# Shaping an antibody against an SseB domain protein

The target is an SseB N-terminal domain-containing protein from Agreia, possibly just one domain of it, and the binder is an antibody Fv.

Target sequence: MTDSSASGDPDFDVRLAADPVHNELEQSLLDGIRGEVRQTVFISAFLTTPVFALSRTETSGDAAEGFSPLVLSTVGGAPMLPLFTDLARVPADYLEIAPHTVALTGGRFVASVADEVGIVVNPGHPIGFELSPGALAAIRRDFTESQQG

Starting design: VH: DVQLQESGPSLVKPSQTLSLTCSVTGDSLWLYGMSWIRKFPGNRLEYMGYVFYDGDTQYNPSLKSRISITRDTSKNQYYLDLNSVTTEDTATYYCANIGAKYWGQGTLVTVSA VL: DIVLTQSPATLSVTPGNSVSLSCRASQSVSNKLHWYQQKSHESPRLLIKAASILMSGIPSRFSGSGSGTDFTLSINSVETEDFGMYFCQQTRGGLATFGGGTKLEIK

Here is the predicted structure of the unmutated complex.
């Protein structure tokens, strides 16, 4: 998980004040970033709340057909599916390339991405986080074990 | 940040294939996918084509019979092959990511007998 | 094929003055018109996306306007670092195409 909550970073609070939280999921993420709630609380909120992906082509069947997402990458890192907690978080230039929005819960996205692909939520924004492919695998195991319980 | 760098020969003979590589370095997230653009003597820019993450391509119709753009996702490298070159293919060749936020320095390729 | 015509071909300006550069499309490109700067010995740099969206890190003295077929890049209070080539690009139809460029030079 990328640390975006560097306390003592004066730019963090200024940037957040300029573009504050938009919804309850974003508040839960902020609380987690500040250490005010445990990671499991905001991960659970993410898994159960609709979030948005972008597709280059129109989709159907709950994104089962036609999904052609944007992909972010780093050198030496896994490819990452960008997700957004609110459509207002989507950069306008991303919408130009991939104008079709797909809304599923975070849990549905976690279940559907390929094993080598990670997730980045709100890339470039202070209220955001990354889940590596390994983190996603752990989430799938924990969620599966809880359901079989 | 993100840096793109073109590499390959600076001189190619007519009728040969021009092959260039674009390598990506840096520590920031960037929008995957690569375009190739060339600048002719006289400052005219020509968009040659692109490749996307899933291998999808689109090529300039004037080049479609001669051009191939590919990628290696594991190496963060992208490749341009332009077959059957002539002196009119002399240009500075650039790679730029999808969305055009990041550009390479450009590499001058001269096609000469 | 969509042809982009940029005018003027060359624009001479004294630093501190404001300028406007024109790009006209042969058919509508909606808002799919983008502006690039290329200074001597540098790569092109994207300034404006989708007619009017200023890219991160680009000075606020740059702005873009227009839609359809007529587009304008404006530079308020030109600085010495702004001299160079400016290109428009469309991405609405077929493969992207570029205009012929405007050279902005010191008067």
């Amino acid at each position: 998980m990328t640390d975006s909550s560097a306390s003592g970073d004066p730019d963090f609070d200024v940037r957040l004040a300029a573009d504050p939280v938009h919804n309850e999921l974003e508040q839960s993420l902020l609380d987690g970033i500040r250490g005010e709630v445990r990671q499991t609380v905001f991960i659970s909120a993410f898994l159960t709340t609709p979030v948005f992906a972008l597709s280059r082509t129109e989709t159907s069947g709950d994104a089962a057909e036609g999904f052609s997402p944007l992909v972010l990458s780093t050198v030496g890192g896994a490819p990452m599916l960008p997700l957004f907690t609110d459509l207002a978080r989507v950069p306008a230039d991303y919408l130009e390339i991939a104008p079709h929005t797909v809304a599923l819960t975070g849990g549905r996205f976690v279940a559907s991405v390929a094993d080598e692909v990670g997730i980045v939520v709100n890339p470039g924004h202070p209220i955001g986080f990354e889940l590596s492919p390994g983190a996603l695998a752990a989430i799938r195991r924990d969620f599966t074990e809880s359901q079989q319980g | 940040d993100v840096q793109l760098q073109e590499s390959g020969p600076s001189l190619v003979k007519p009728s040969q294939t021009l092959s260039l590589t674009c390598s990506v370095t840096g520590d920031s997230l960037w929008l995957y996918g690569m375009s190739w653009i060339r600048k002719f003597p006289g400052n005219r820019l020509e968009y040659m084509g692109y490749v996307f993450y899933d291998g999808d391509t689109q090529y300039n119709p004037s080049l479609k019979s001669r051009i191939s753009i590919t990628r290696d996702t594991s190496k963060n490298q992208y490749y341009l092959d332009l077959n059957s070159v002539t002196t009119e293919d002399t240009a500075t060749y650039y790679c730029a990511n999808i969305g055009a936020k990041y550009w390479g320095q450009g590499t001058l390729v001269t096609v000469s007998a | 094929d969509i042809v982009l015509t940029q005018s003027p071909a060359t624009l001479s300006v004294t630093p501190g003055n404001s300028v406007s550069l024109s790009c006209r499309a042969s058919q509508s490109v909606s808002n799919k018109l983008h502006w690039y700067q290329q200074k001597s010995h540098e790569s092109p740099r994207l300034l404006i996306k989708a007619a009017s969206i200023l890219m991160s890190g680009i000075p606020s003295r740059f702005s873009g306007s227009g839609s359809g077929t007529d587009f304008t890049l404006s530079i308020n209070s030109v600085e010495t670092e702004d001299f160079g080539m400016y290109f428009c690009q469309q991405t609405r139809g077929g493969l992207a195409t570029f205009g012929g460029g405007t050279k902005l030079e010191i008067k």

All structures and effects on binding described here come from computation, and none has been measured. Binder residues are marked VH or VL and numbered sequentially along each chain; unmarked residues belong to the target.

In the starting model, CDR-H1 lies along the target's Leu70–Thr74 stretch, with backbone hydrogen bonds from VH Trp30 to Ser73 and from VH Tyr32 to Val71. In CDR-H2, VH Phe52 rests on Arg56 and Leu70, VH Tyr53 covers Val71 and Pro79, and VH Asp54 and VH Asp56 form salt bridges with Arg56. The light chain meets a helix at Asp93 and Glu96.

Each step is compared with the working design, the best one found up to that point.

## CDR-H1 and CDR-H3

What does VH Leu31→Pro do in CDR-H1? Predicted affinity is higher, and the substitution enters the working design. Leucine lay against Leu70 and Leu72, whereas proline keeps Leu72 and reaches Tyr94 and Ile97 on the helix. A compact nonpolar residue may suit this spot between strand and helix. Nearby, VH Asp54 gains a hydrogen bond to Ser68 and VH Asn76 gains one to Ser73, while CDR-H1 loses some contact with Val71 and Ser73.

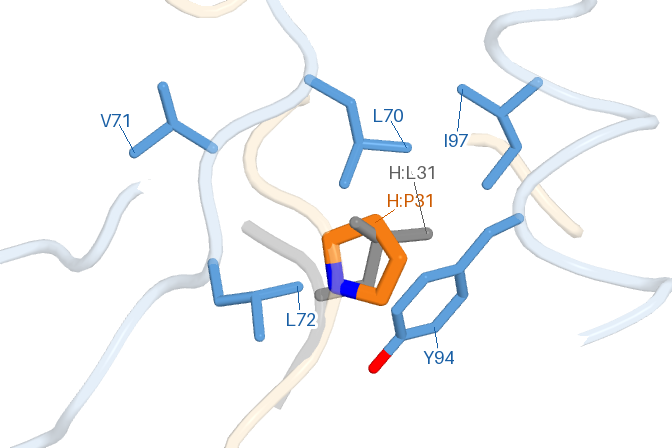
VH Leu31→Pro beside Leu70, Leu72, Tyr94 and Ile97, with the old side chain in gray, the new one in orange and target residues in blue. Only one of the repeated predictions is pictured each time, with dashes for its possible hydrogen bonds; the text goes by what most predictions agree on, which may be fewer bonds.

How does VH Gly99→Leu fare in CDR-H3? Predicted affinity is essentially unchanged, so glycine stays. Glycine had no steady contact, and leucine finds Pro123, but the antibody now sits differently on the target. The new contact therefore belongs to another arrangement and is not a simple addition to the old one.

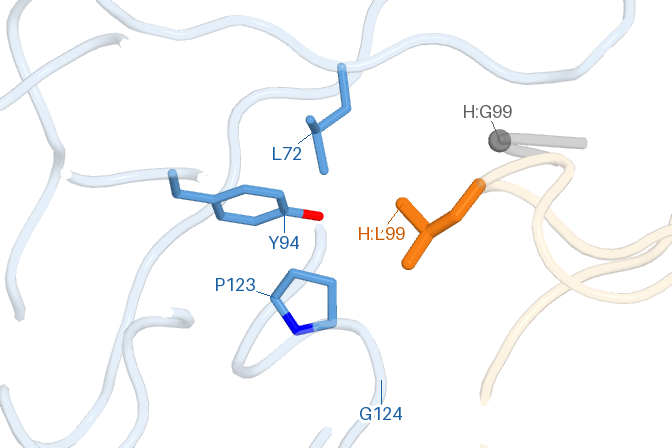
VH Gly99→Leu near Leu72, Tyr94, Pro123 and Gly124, with the old binder laid onto the new pose.

## The strand around Ser73

What follows from combining VH Ser28→Phe, Trp30→Thr, Tyr32→Trp and Met34→Trp? The set is computed to be unfavorable and is dropped. VH position 28 still only grazes Ser73, and VH position 34 still has no steady contact. Both backbone hydrogen bonds survive, but VH Thr30 lacks tryptophan's packing on Ser73, and VH Asn76 loses its bond to that residue. The added aromatic bulk finds no new partners, though no single substitution can be blamed.

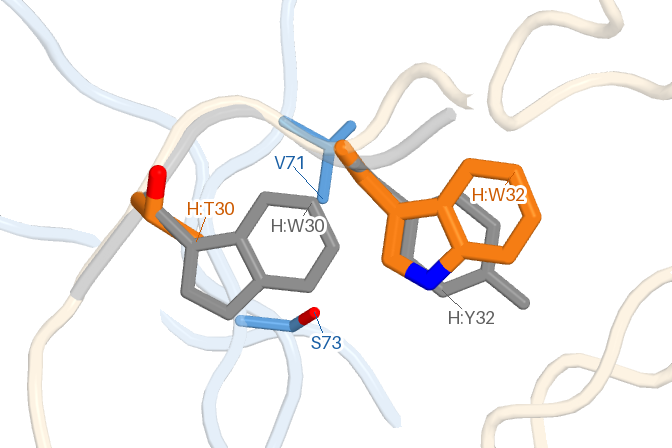
VH Trp30→Thr and VH Tyr32→Trp beside Val71 and Ser73.

Does VH Leu29→Phe matter? It is computed to be about neutral, and leucine remains. The ring retains leucine's contacts with Leu72 and Thr74 and extends to Met80, Val120 and Glu130. The site evidently has room for a larger hydrophobic residue, but touching more of the target need not raise predicted affinity.

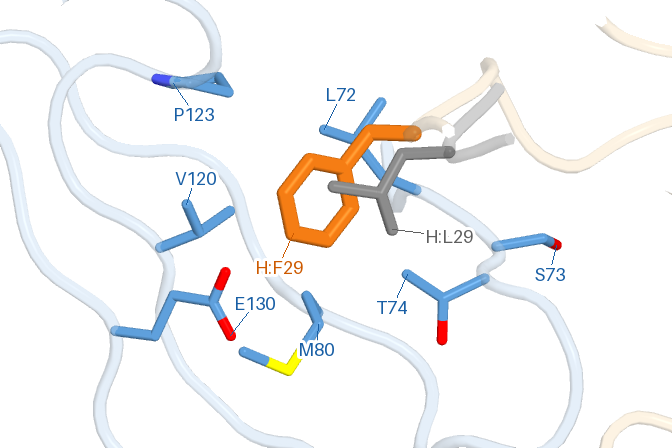
VH Leu29→Phe among Leu72, Thr74, Met80, Val120 and Glu130.

What about VH Trp30→Thr together with VH Pro31→Val? Predicted affinity rises, and both are carried forward. Threonine gives up packing on Ser73 but preserves the backbone hydrogen bond. Valine holds Tyr94 and Ile97 and trades Leu72 for Leu70, while neighboring VH Tyr32 gains contact with Val71, Leu72 and Pro79. Both new residues are β-branched and favor an extended backbone, which may help the loop lie along the strand. Their separate contributions are unknown.

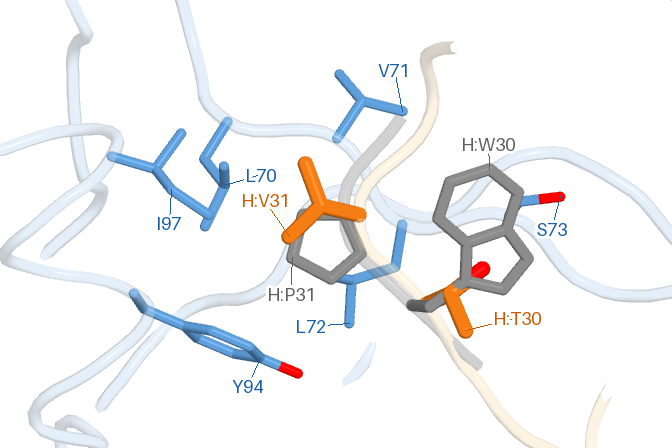
VH Trp30→Thr and VH Pro31→Val with Leu70, Leu72, Ser73, Tyr94 and Ile97.

## The surface around Val71 and Pro79

How does the design respond to VH Gly26→Leu, Leu29→Ser, Tyr32→Leu and Tyr53→Met? Predicted affinity is far lower, and none is kept. No reliable pose emerges, so only the old contacts can guide us. VH Gly26 merely brushed Val75, but VH Leu29 lay on Leu72 and Thr74, and both tyrosines covered Val71 and Pro79. Removing their rings while making a hydrophobic position polar plausibly takes away too much packing.

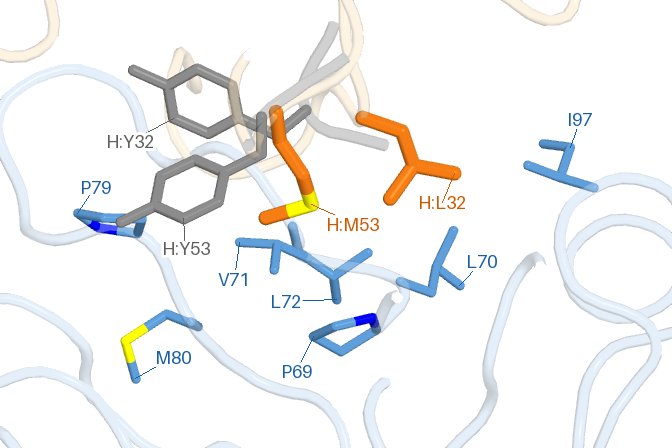
VH Tyr32→Leu and VH Tyr53→Met near Val71, Leu72 and Pro79, with the variant laid onto the earlier pose.

What is the effect of VH Tyr32→Phe alone? Predicted affinity holds about level, so the working design keeps tyrosine. Phenylalanine makes the same backbone bond to Val71 and the same contacts with Val71, Leu72, Ser73 and Pro79. The hydroxyl appears dispensable.

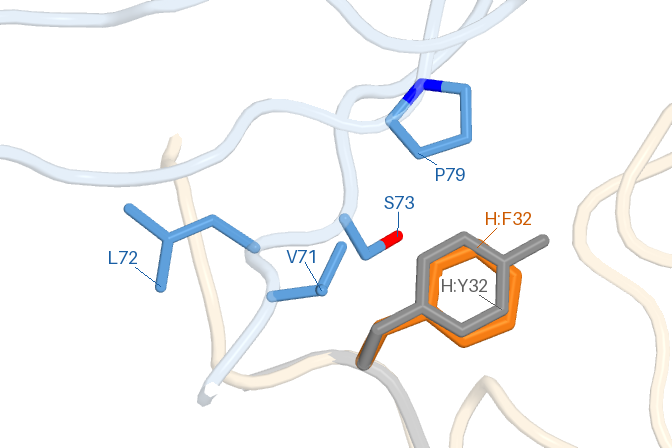
VH Tyr32→Phe against Val71, Leu72, Ser73 and Pro79.

What happens with VH Leu29→Phe, Tyr32→Trp and Gly33→Leu, plus VL Thr91→Ser? The combination is computed to be strongly unfavorable and is discarded. The model cannot place the antibody with confidence. Neither VH Gly33 nor VL Thr91 had a steady contact, and VH Phe29 was tolerated alone. Enlarging VH positions 32 and 33 may crowd the loop where it bonds to Val71, but this step cannot isolate the cause.

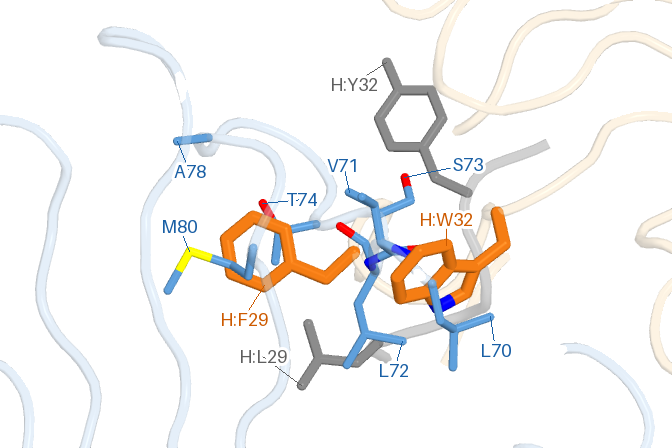
VH Leu29→Phe and VH Tyr32→Trp near Val71, Leu72, Thr74 and Met80, with the variant laid onto the earlier pose.

## Across the strand and the helix

And VH Gly26→Val, Tyr32→Phe and Gly99→Leu, with VL Thr91→Ser? This group is computed to be favorable, and all of it joins the working design. VH Val26 settles against Val75, which glycine hardly reached, and VH Phe32 preserves tyrosine's contacts. VH Leu99 now lies on Asp93, Glu96 and Ile97, while VL Ser91 just skims Glu96. VH Val31 also picks up Leu72, and VH Phe52 adds Ser68 and Pro69.

Filling both glycine sites with nonpolar side chains may explain the gain, although the credit cannot be divided. VH Leu99 was neutral in an earlier design and a different pose, so its effect may depend on its surroundings.

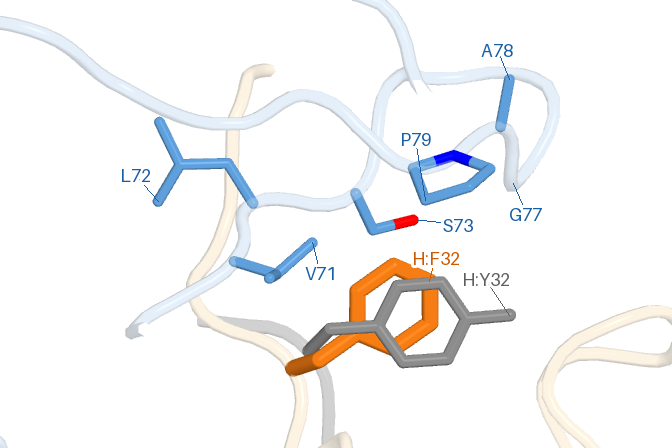
VH Tyr32→Phe with Val71, Leu72, Ser73 and Pro79.

What does VH Tyr53→Val do in CDR-H2? Predicted affinity falls sharply, and tyrosine stays. Its ring lay across Val71 and Pro79, and with valine there is no dependable pose. Aromatic rings stack well on proline, and valine is probably too short to cover this patch. The earlier loss with methionine here fits that reading, though it involved other substitutions.

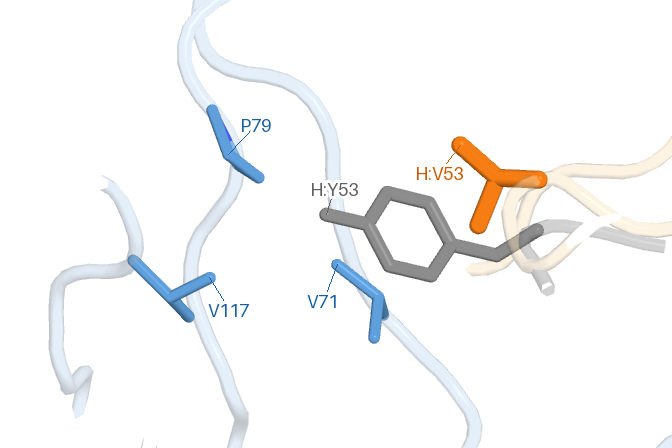
VH Tyr53→Val near Val71, Pro79 and Val117, with the variant laid onto the earlier pose.

Back at the strand, how does VH Thr30→Phe compare? Predicted affinity is lower, so threonine is retained. Either residue makes the backbone bond to Ser73, and the ring adds nothing. The contacts do not explain the loss, and earlier designs accommodated tryptophan here.

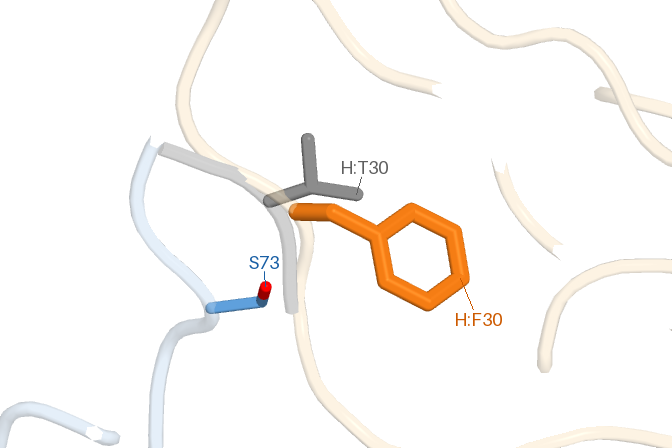
VH Thr30→Phe beside Ser73.

What comes of pairing VH Thr30→Leu with VL Lys49→Tyr? The pair is computed to be highly unfavorable and is set aside. No trustworthy pose results. VH Thr30 bonded to Ser73 through its backbone, which leucine could in principle also do. VL Lys49, a framework residue, formed a salt bridge with Asp93 that uncharged tyrosine cannot replace. The lost charge is a plausible cause, but it was not tested alone.

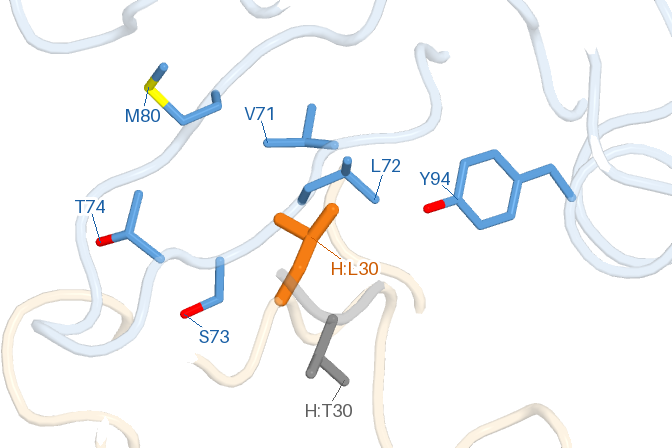
VH Thr30→Leu near Leu72, Ser73 and Thr74, with the variant laid onto the earlier pose.

## The helix face and the loop at Ser68

What is the result of VH Leu99→Trp? Predicted affinity is much lower, and leucine stays. Leucine fitted against Asp93, Glu96 and Ile97, whereas the tryptophan variant cannot be placed reliably. Since glycine and leucine are both accommodated, the large, rigid indole may simply not fit against the helix.

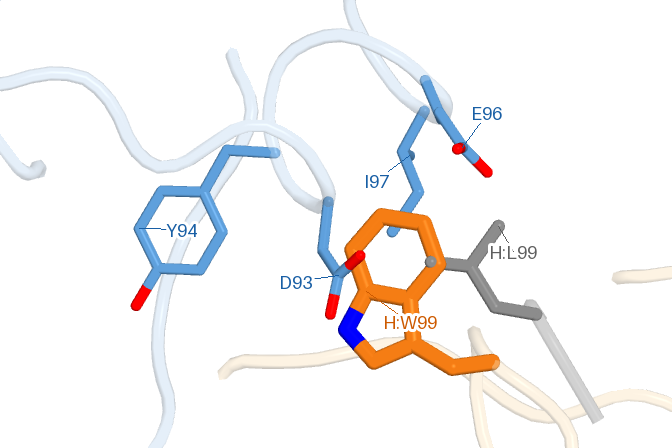
VH Leu99→Trp by Asp93, Tyr94, Glu96 and Ile97, with the variant laid onto the earlier pose.

How do VH Val31→Pro and VH Asp54→Phe behave together? Predicted affinity drops steeply, and neither is adopted. The antibody shifts to a different pose. VH position 31 leaves Leu70, Leu72, Tyr94 and Ile97 for Ile33, Gly128 and Phe129, while VH position 54 swaps its hydrogen bond to Ser68 for packing on Gln39 and Leu131. Proline served well earlier, so suspicion falls on losing the polar aspartate, though the surroundings have changed since then.

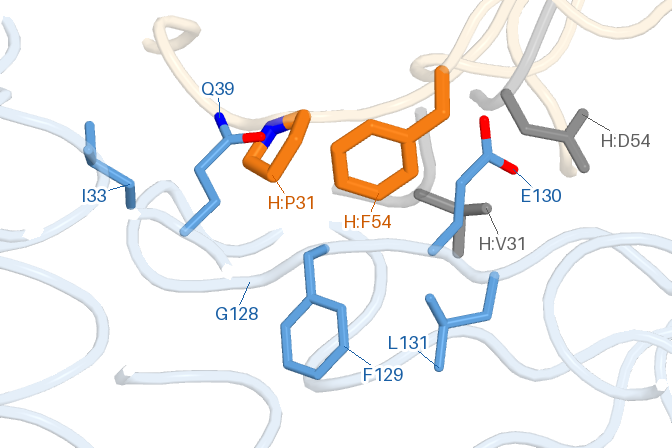
VH Val31→Pro and VH Asp54→Phe near Ile33, Gln39, Gly128, Phe129 and Leu131, with the old binder laid onto the new pose.

## The complex as a whole

The best design carries VH Gly26→Val, Trp30→Thr, Leu31→Val, Tyr32→Phe and Gly99→Leu, along with VL Thr91→Ser. Its predicted affinity is far higher than at the start, and its interface is modelled with confidence.

Final design: VH: DVQLQESGPSLVKPSQTLSLTCSVTVDSLTVFGMSWIRKFPGNRLEYMGYVFYDGDTQYNPSLKSRISITRDTSKNQYYLDLNSVTTEDTATYYCANILAKYWGQGTLVTVSA VL: DIVLTQSPATLSVTPGNSVSLSCRASQSVSNKLHWYQQKSHESPRLLIKAASILMSGIPSRFSGSGSGTDFTLSINSVETEDFGMYFCQQSRGGLATFGGGTKLEIK

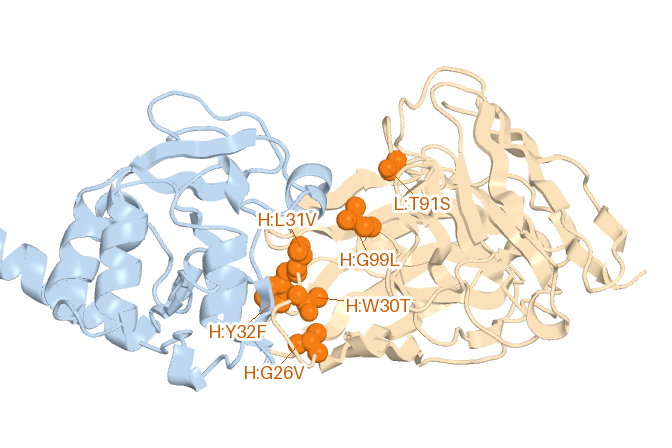
The whole final complex, with the target in pale blue, the binder in pale orange and side chains that differ from the start as orange spheres.

## What this target wants

The predictions favor a CDR-H1 that pairs with the backbone of Val71 and Ser73 through VH positions 32 and 30, with phenylalanine or tyrosine at the former and threonine over phenylalanine at the latter. A compact nonpolar residue at VH 31 bridges Leu70 and Leu72 to Tyr94 and Ile97. Leucine or phenylalanine suits VH 29, and the best design has valine at VH 26 against Val75.

Around this core, the models favor tyrosine at VH 53 over Val71 and Pro79, and leucine at VH 99 against the helix. They also retain VH Phe52 on the Ser68–Leu70 loop and a polar rim: VH Asp54 with Ser68, VH Asp56 with Arg56, VL Lys32 with Glu96 and VL Lys49 with Asp93.

The clearest things to avoid are shrinking VH Tyr53 to valine and putting tryptophan at VH 99. Extra bulk at VH 32 and 33 and aromatic replacements for VH Asp54 or VL Lys49 also look risky, though they were computed only in combinations.